# Side-chain replacements in a minibinder against an ArsR family regulator

The target is an ArsR family transcriptional regulator from the Bacteroidota/Chlorobiota group, or possibly one domain of it.

Target sequence: MAAPKNEAFLRPEVQLSAYCKALAHPARIAILKLLAEHGTCTCGAIVEELPLAQATVSQHLRALRAAGLIRVRAEGPRSCYTLDPEGLQAFQRAARFLFVQIEPSPRIPGENRL

The starting design is a helical minibinder of 81 residues: SEEIERRAAALPDVVIEFVEDALREGKREAADIAREFAYRMMSADADEVDRIFREFLRELRARVGERPVRAVLRLTDRYLS

A model of the two together, with the target as the first chain:
Amino acid sequence: MAAPKNEAFLRPEVQLSAYCKALAHPARIAILKLLAEHGTCTCGAIVEELPLAQATVSQHLRALRAAGLIRVRAEGPRSCYTLDPEGLQAFQRAARFLFVQIEPSPRIPGENRL
Amino acid sequence: SEEIERRAAALPDVVIEFVEDALREGKREAADIAREFAYRMMSADADEVDRIFREFLRELRARVGERPVRAVLRLTDRYLS
């Protein structure tokens, strides 16, 4: 990736918020769990497993891909989706960073009693 | 390169784990230094992460000492092995 600079200028708070927004739909969580279980799925396979219309599944897949949580690969006329381990690791990192900033964060001046 | 990208992904995790350890052990100044540098690393281009990490080690050594630097290096070996 020759120019990750736009991504590098995002503050950690903005980055974490984007991941959280991508997961703010139960269907998207269900899709990630299906991909974890099956390794790879087409949109059609996901539609068969979830109580969702194909257009809705496609919309969720685009949102997850845009956030970097899944990858897409063309296999002839079909698109196959997998989890993106780098995106998931980045999300975990962003969340861990938040928690070390707030717990047991003495960001409040009197918290340390010193 | 692939090595630069591997390090750029791993080194922030190293520093965050060091913060977690330092907080658990009550080592507040080390945790505060590491927290600041983790923020910088998470905001940086991949090709700057290593430079920021080296600056972190220098600052940690200067203000706290060699022991926490060795702890960070042990974590680094674990993450990149």
């Amino acid at each position: 990736m020759a120019a990750p600079k736009n991504e590098a200028f995002l503050r950690p708070e903005v980055q974490l918020s984007a991941y959280c927004k991508a997961l703010a739909h139960p269907a998207r969580i269900a899709i990630l769990k299906l991909l974890a279980e099956h390794g790879t799925c087409t949109c059609g396979a996901i539609v068969e497993e979830l109580p969702l219309a194909q257009a809705t599944v496609s919309q969720h897949l685009r949102a997850l891909r845009a956030a970097g949580l899944i990858r897409v690969r063309a296999e002839g006329p079909r698109s196959c989706y997998t989890l993106d381990p780098e995106g998931l690791q980045a999300f975990q990192r962003a969340a861990r960073f938040l928690f070390v900033q707030i717990e047991p964060s003495p960001r409040i001046p009197g918290e340390n009693r010193l | 390169s692939e090595e630069i990208e591997r390090r750029a992904a791993a080194l922030p995790d190293v520093v965050i784990e060091f913060v977690e350890d330092a907080l658990r052990e009550g080592k507040r100044e080390a945790a505060d230094i590491a927290r600041e540098f983790a923020y910088r690393m998470m905001s940086a281009d991949a090709d700057e992460v290593d430079r920021i990490f080296r600056e972190f080690l220098r600052e940690l050594r200067a203000r706290v000492g060699e022991r926490p630097v060795r702890a960070v290096l042990r974590l680094t070996d674990r993450y990149l092995s």

The site on the target comprises a helix bearing R93, A94, R96, F97, V100 and Q101, the loop after it, and an N-terminal stretch that includes P12, E13 and Q15. All structures and binding outcomes here come from prediction and computed scoring, not measurement.

Each variant is made from the best design so far, called the working design, and compared with it. Replacements are always in the binder, and the partners they touch belong to the target.

1. E17Q/V19I alters helix 1, where E17 grazes the target's R96 and V19 rests on V100. The variant is superior by the score and becomes the working design. Q17 hydrogen-bonds to R96, and I19 keeps the V100 contact with a larger hydrophobic group. Either change could explain the gain.

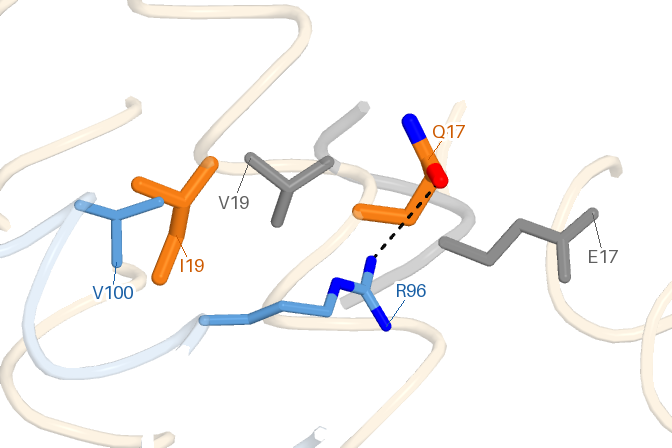
E17Q and V19I beside target R96 and V100, with old side chains gray, new ones orange and target residues blue. Each close-up shows one of several predicted models, with close polar atoms joined by dashes; a bond that most other predictions lack is treated as absent in the text.

2. In L23V/A38L, the original leucine lies against target V100 and the alanine against F97. By the score, the result is inferior. L38 still meets F97, but V23 only brushes P106, and binder D13, I16 and Y39 each lose a contact. Shorter reach at 23 or crowding at 38 may be responsible.

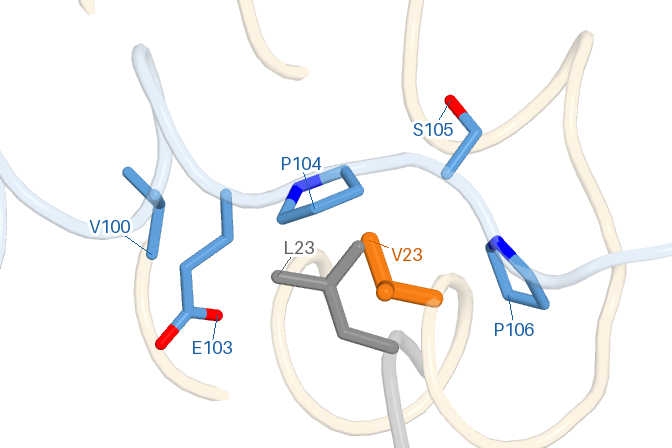
L23V near target V100, E103 and P106.

3. R24Y/Y39I replaces an arginine with no steady partner and a helix 2 tyrosine that touches target L10, P12 and F97 and hydrogen-bonds to E13. This variant is inferior by the score. Y24 finds no lasting contact, and I39 retains only F97. Isoleucine probably cannot span the two parts of the site as tyrosine does.

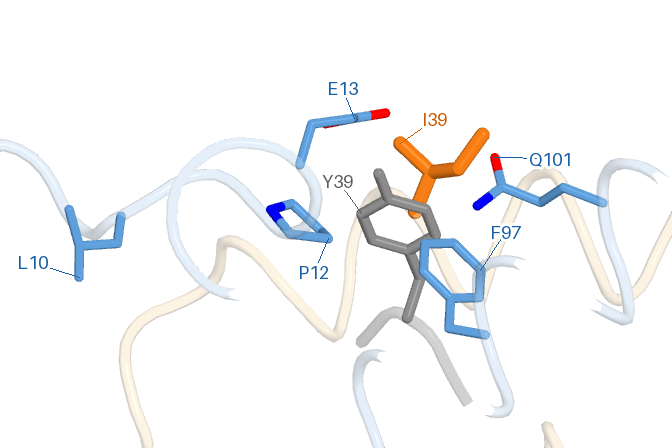
Y39I among target L10, P12, E13 and F97.

4. Y39F/M42W removes that tyrosine's hydroxyl and enlarges a methionine lying against target P12, R93 and F97. The pair proves inferior by the score. W42 adds contact with A94 and a hydrogen bond to Q15, but F39 loses P12 and the bond to E13. The missing hydroxyl, the bulky indole or both may outweigh the additions.

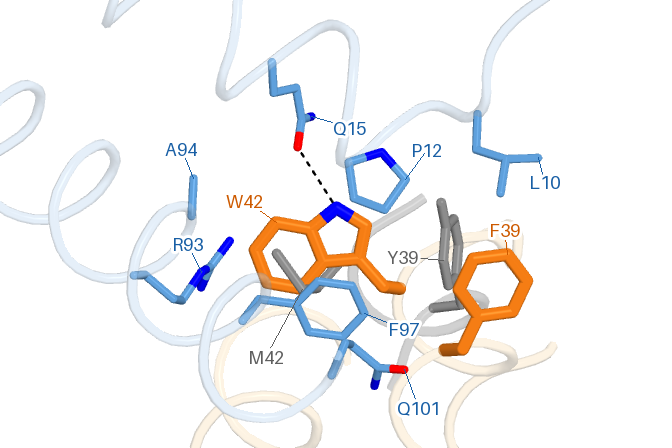
Y39F and M42W with target P12, Q15, R93 and F97.

5. I16G/Y39R changes the same tyrosine along with I16, which nestles against target R93, R96 and F97. The variant is far inferior by the score. It cannot be placed reliably on the target, so no new contacts can be read. Glycine plausibly removes central packing and weakens the helix, though the arginine may also contribute.

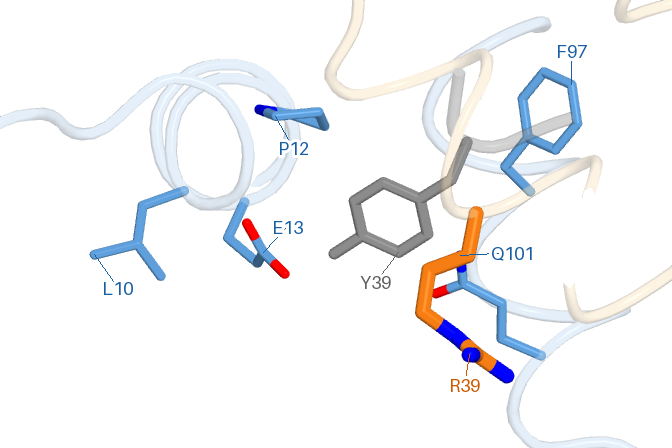
Y39R with target L10, P12, E13 and F97.

6. E20S/E25I replaces two glutamates: E20 forms a salt bridge with target R96 and touches V100, while E25 has no stable contact. By the score, this design is far inferior. The prediction yields no dependable arrangement of the complex. Loss of the salt bridge is a likely cause, since serine is short and uncharged.

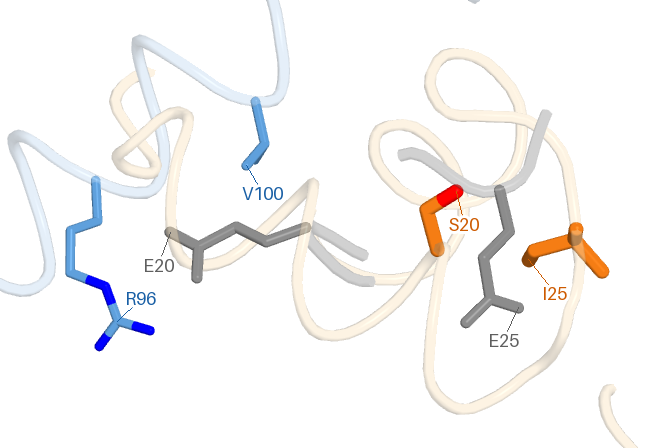
E20S and E25I laid onto the earlier design's pose, beside target R96 and V100.

7. P12R/A34G changes the binder's P12, which just reaches target R93, and A34, which has no regular partner. Superior by the score, the variant becomes the working design. R12 lies against R93 and binder M42 gains a backbone hydrogen bond to Q15, while the bonds from binder A9 to R93 and D13 to Q89 disappear. Added packing may help, but with two positive charges adjacent, the contacts do not clearly explain the gain.

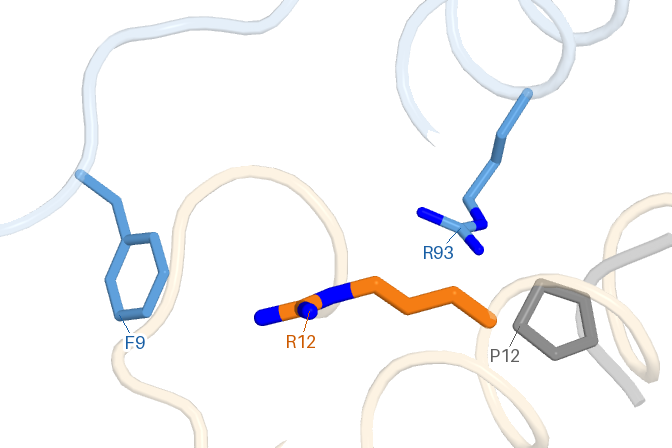
Binder P12R with target F9 and R93.

8. E20S/S43Y/D45F alters the glutamate paired with target R96, a serine skimming F9 through P12, and a loop aspartate resting on F9. The combination is far inferior by the score. Y43 meets R11 and P12 and hydrogen-bonds to E13, and F45 keeps F9, but S20 hardly reaches V100 and makes no salt bridge. A second large drop involving E20S suggests that the bridge matters.

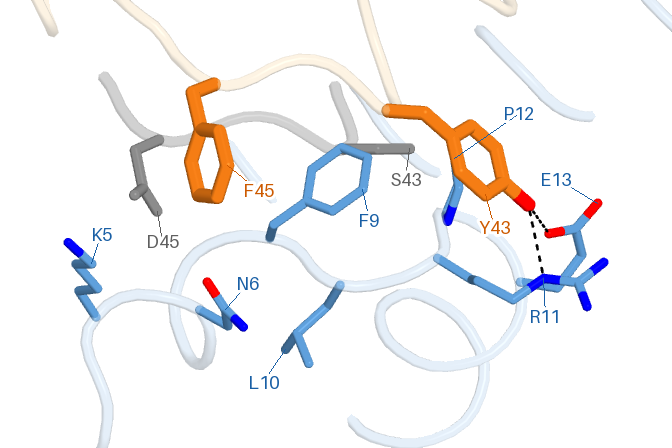
S43Y and D45F near target F9, R11, P12 and E13.

9. A9S/M42E/D45S changes an alanine grazing target R93, the aspartate on F9, and the methionine that now contacts P12, Q15, R93 and A94. The outcome is inferior by the score. E42 forms a salt bridge with R93, but neither serine holds a contact, the binder shifts, and its A38 leaves F97. A charge may be poorly suited to the largely nonpolar surroundings of position 42.

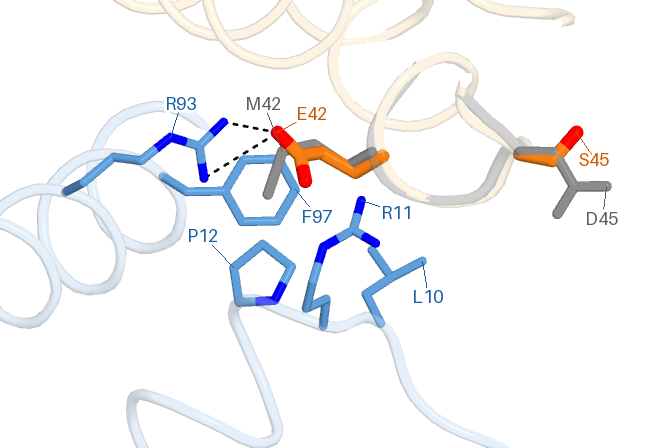
M42E and D45S near target P12, R93 and F97, with the old binder laid onto the new pose.

10. In D13W/R28L, the old aspartate forms a salt bridge with target R93, and the old arginine sits near the similarly charged R107. The variant is far inferior by the score. W13 spreads over Q89, Q92, R93 and R96, and L28 meets S105, while binder I16 loses F97. Broader contact apparently fails to make up for the lost charge pair and central packing.

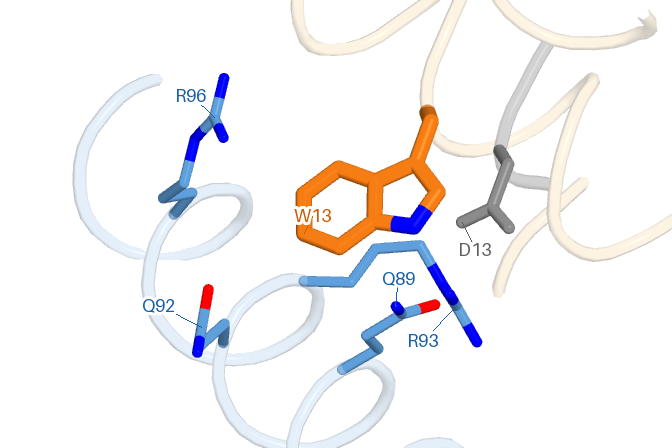
D13W against target Q89, Q92, R93 and R96.

11. D13Q/E20Y/R35M replaces the acids paired with target R93 and R96, plus an arginine that hydrogen-bonds to the backbone of V100. By the score, it is far inferior to the working design. The binder shifts, with Q13 scarcely reaching R93, Y20 lying on V100, and M35 on V100 and Q101. Losing both salt bridges is the likeliest explanation.

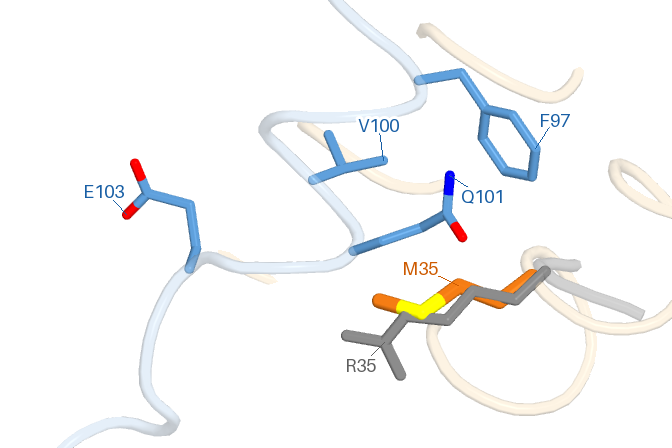
R35M with target F97, V100, Q101 and E103.

12. A9S/D13L/Y39R changes the alanine grazing target R93, the aspartate paired with it, and the tyrosine spanning P12, E13 and F97. This set is far inferior by the score. L13 merely leans on R93, while R39 forms a salt bridge with E13 and keeps F97 but not P12. The new charge pair seems unable to offset the losses.

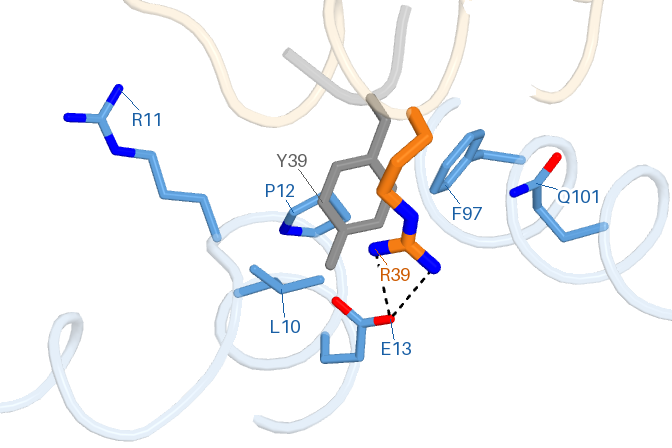
Y39R beside target P12, E13 and F97.

13. R12P/Q17E/R35K restores two starting residues and swaps one basic side chain for another. Beforehand, R12 touches target R93, Q17 hydrogen-bonds to R96, and R35 bonds to the V100 backbone. The result is inferior by the score. The proline still meets R93, but E17 and K35 make only glancing contacts. Their lost hydrogen bonds may account for the decline, although binder A9 and D13 regain theirs.

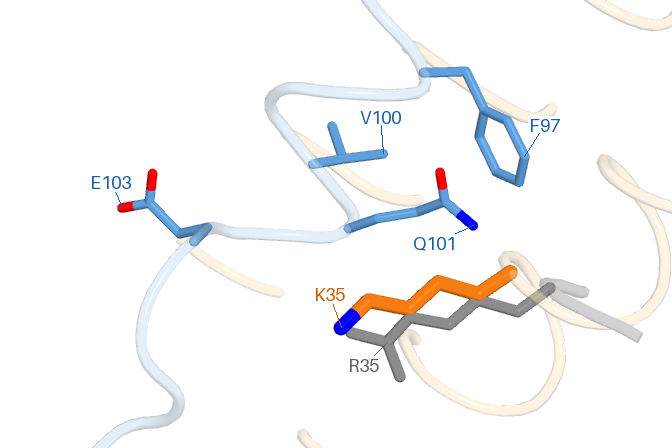
R35K near target F97, V100 and Q101.

14. D13Y/R35T replaces the aspartate paired with target R93 and the arginine bonded to the V100 backbone. The score marks this variant as far inferior. No trustworthy placement emerges, so the cause is uncertain, but the result matches every other variant that gives up the binder's D13.

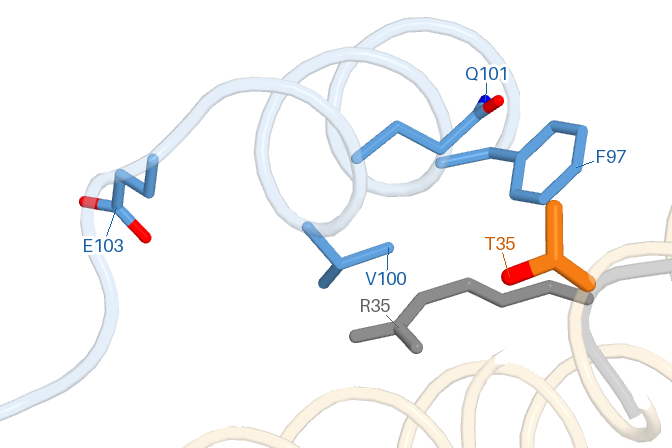
R35T with target F97, V100 and Q101.

15. L23Q/R35I/D50E changes a leucine resting on target V100 and E103, the arginine bonded to the V100 backbone, and a helix 3 aspartate without a steady partner. The variant is superior by the score and is carried forward. Q23 keeps the leucine's contacts and takes over the hydrogen bond to the V100 backbone, while I35 settles against F97, V100 and Q101. E50 makes no lasting contact. Positions 23 and 35 may cooperate, preserving the bond while adding hydrophobic packing, though neither replacement is tested alone.

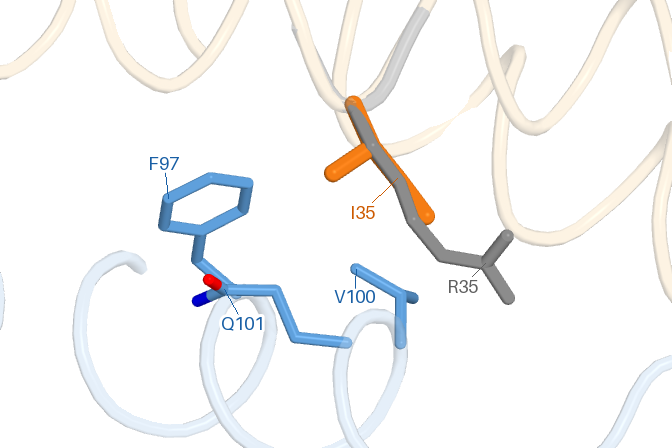
R35I against target F97, V100 and Q101, with the old binder laid onto the new pose.

16. S43L/R67E alters a serine lightly touching target L10, R11 and P12, and a helix 4 arginine with no consistent contact. By the score, the pair is inferior. L43 lies against R11 and P12 and E67 finds no partner, while binder M42 loses its backbone hydrogen bond to Q15. Extra bulk at 43 may displace its neighbor.

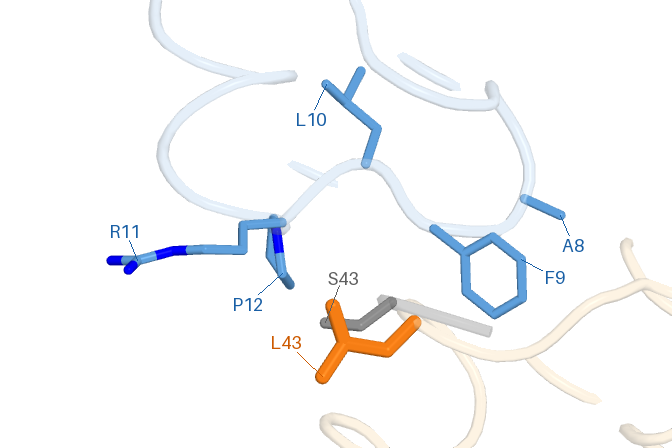
S43L beside target L10, R11 and P12.

The best design overall is variant 15, which carries P12R/E17Q/V19I/L23Q/A34G/R35I/D50E. It is far superior to the start by the score, and its interface is predicted with confidence.

Final sequence: SEEIERRAAALRDVVIQFIEDAQREGKREAADIGIEFAYRMMSADADEVERIFREFLRELRARVGERPVRAVLRLTDRYLS

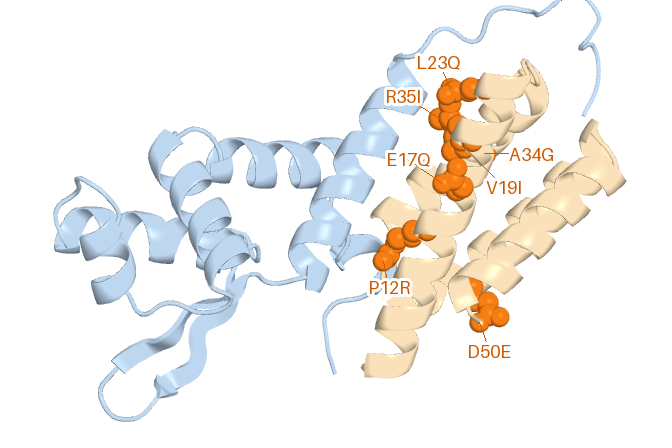
The final complex, with the target pale blue, the binder pale orange and side chains that differ from the start as orange spheres.

Against this target, the predictions favor a hydrophobic center bordered by specific polar contacts. Binder I16, I19, I35, A38 and M42 provide nonpolar cover for the target's F97 and V100. Acids at binder positions 13 and 20 pair with R93 and R96, and glutamines at 17 and 23 hydrogen-bond to R96 and the V100 backbone. A tyrosine at 39 links F97 to the target's P12 and E13.

Because the replacements come in groups, advice on any single position is an inference. The predictions weigh most heavily against giving up either acid, even for a residue that touches more of the target. They also disfavor variants that replace Y39, reduce I16 to glycine, shorten position 23, put a charge at 42, or add bulk at 38, 42 or 43.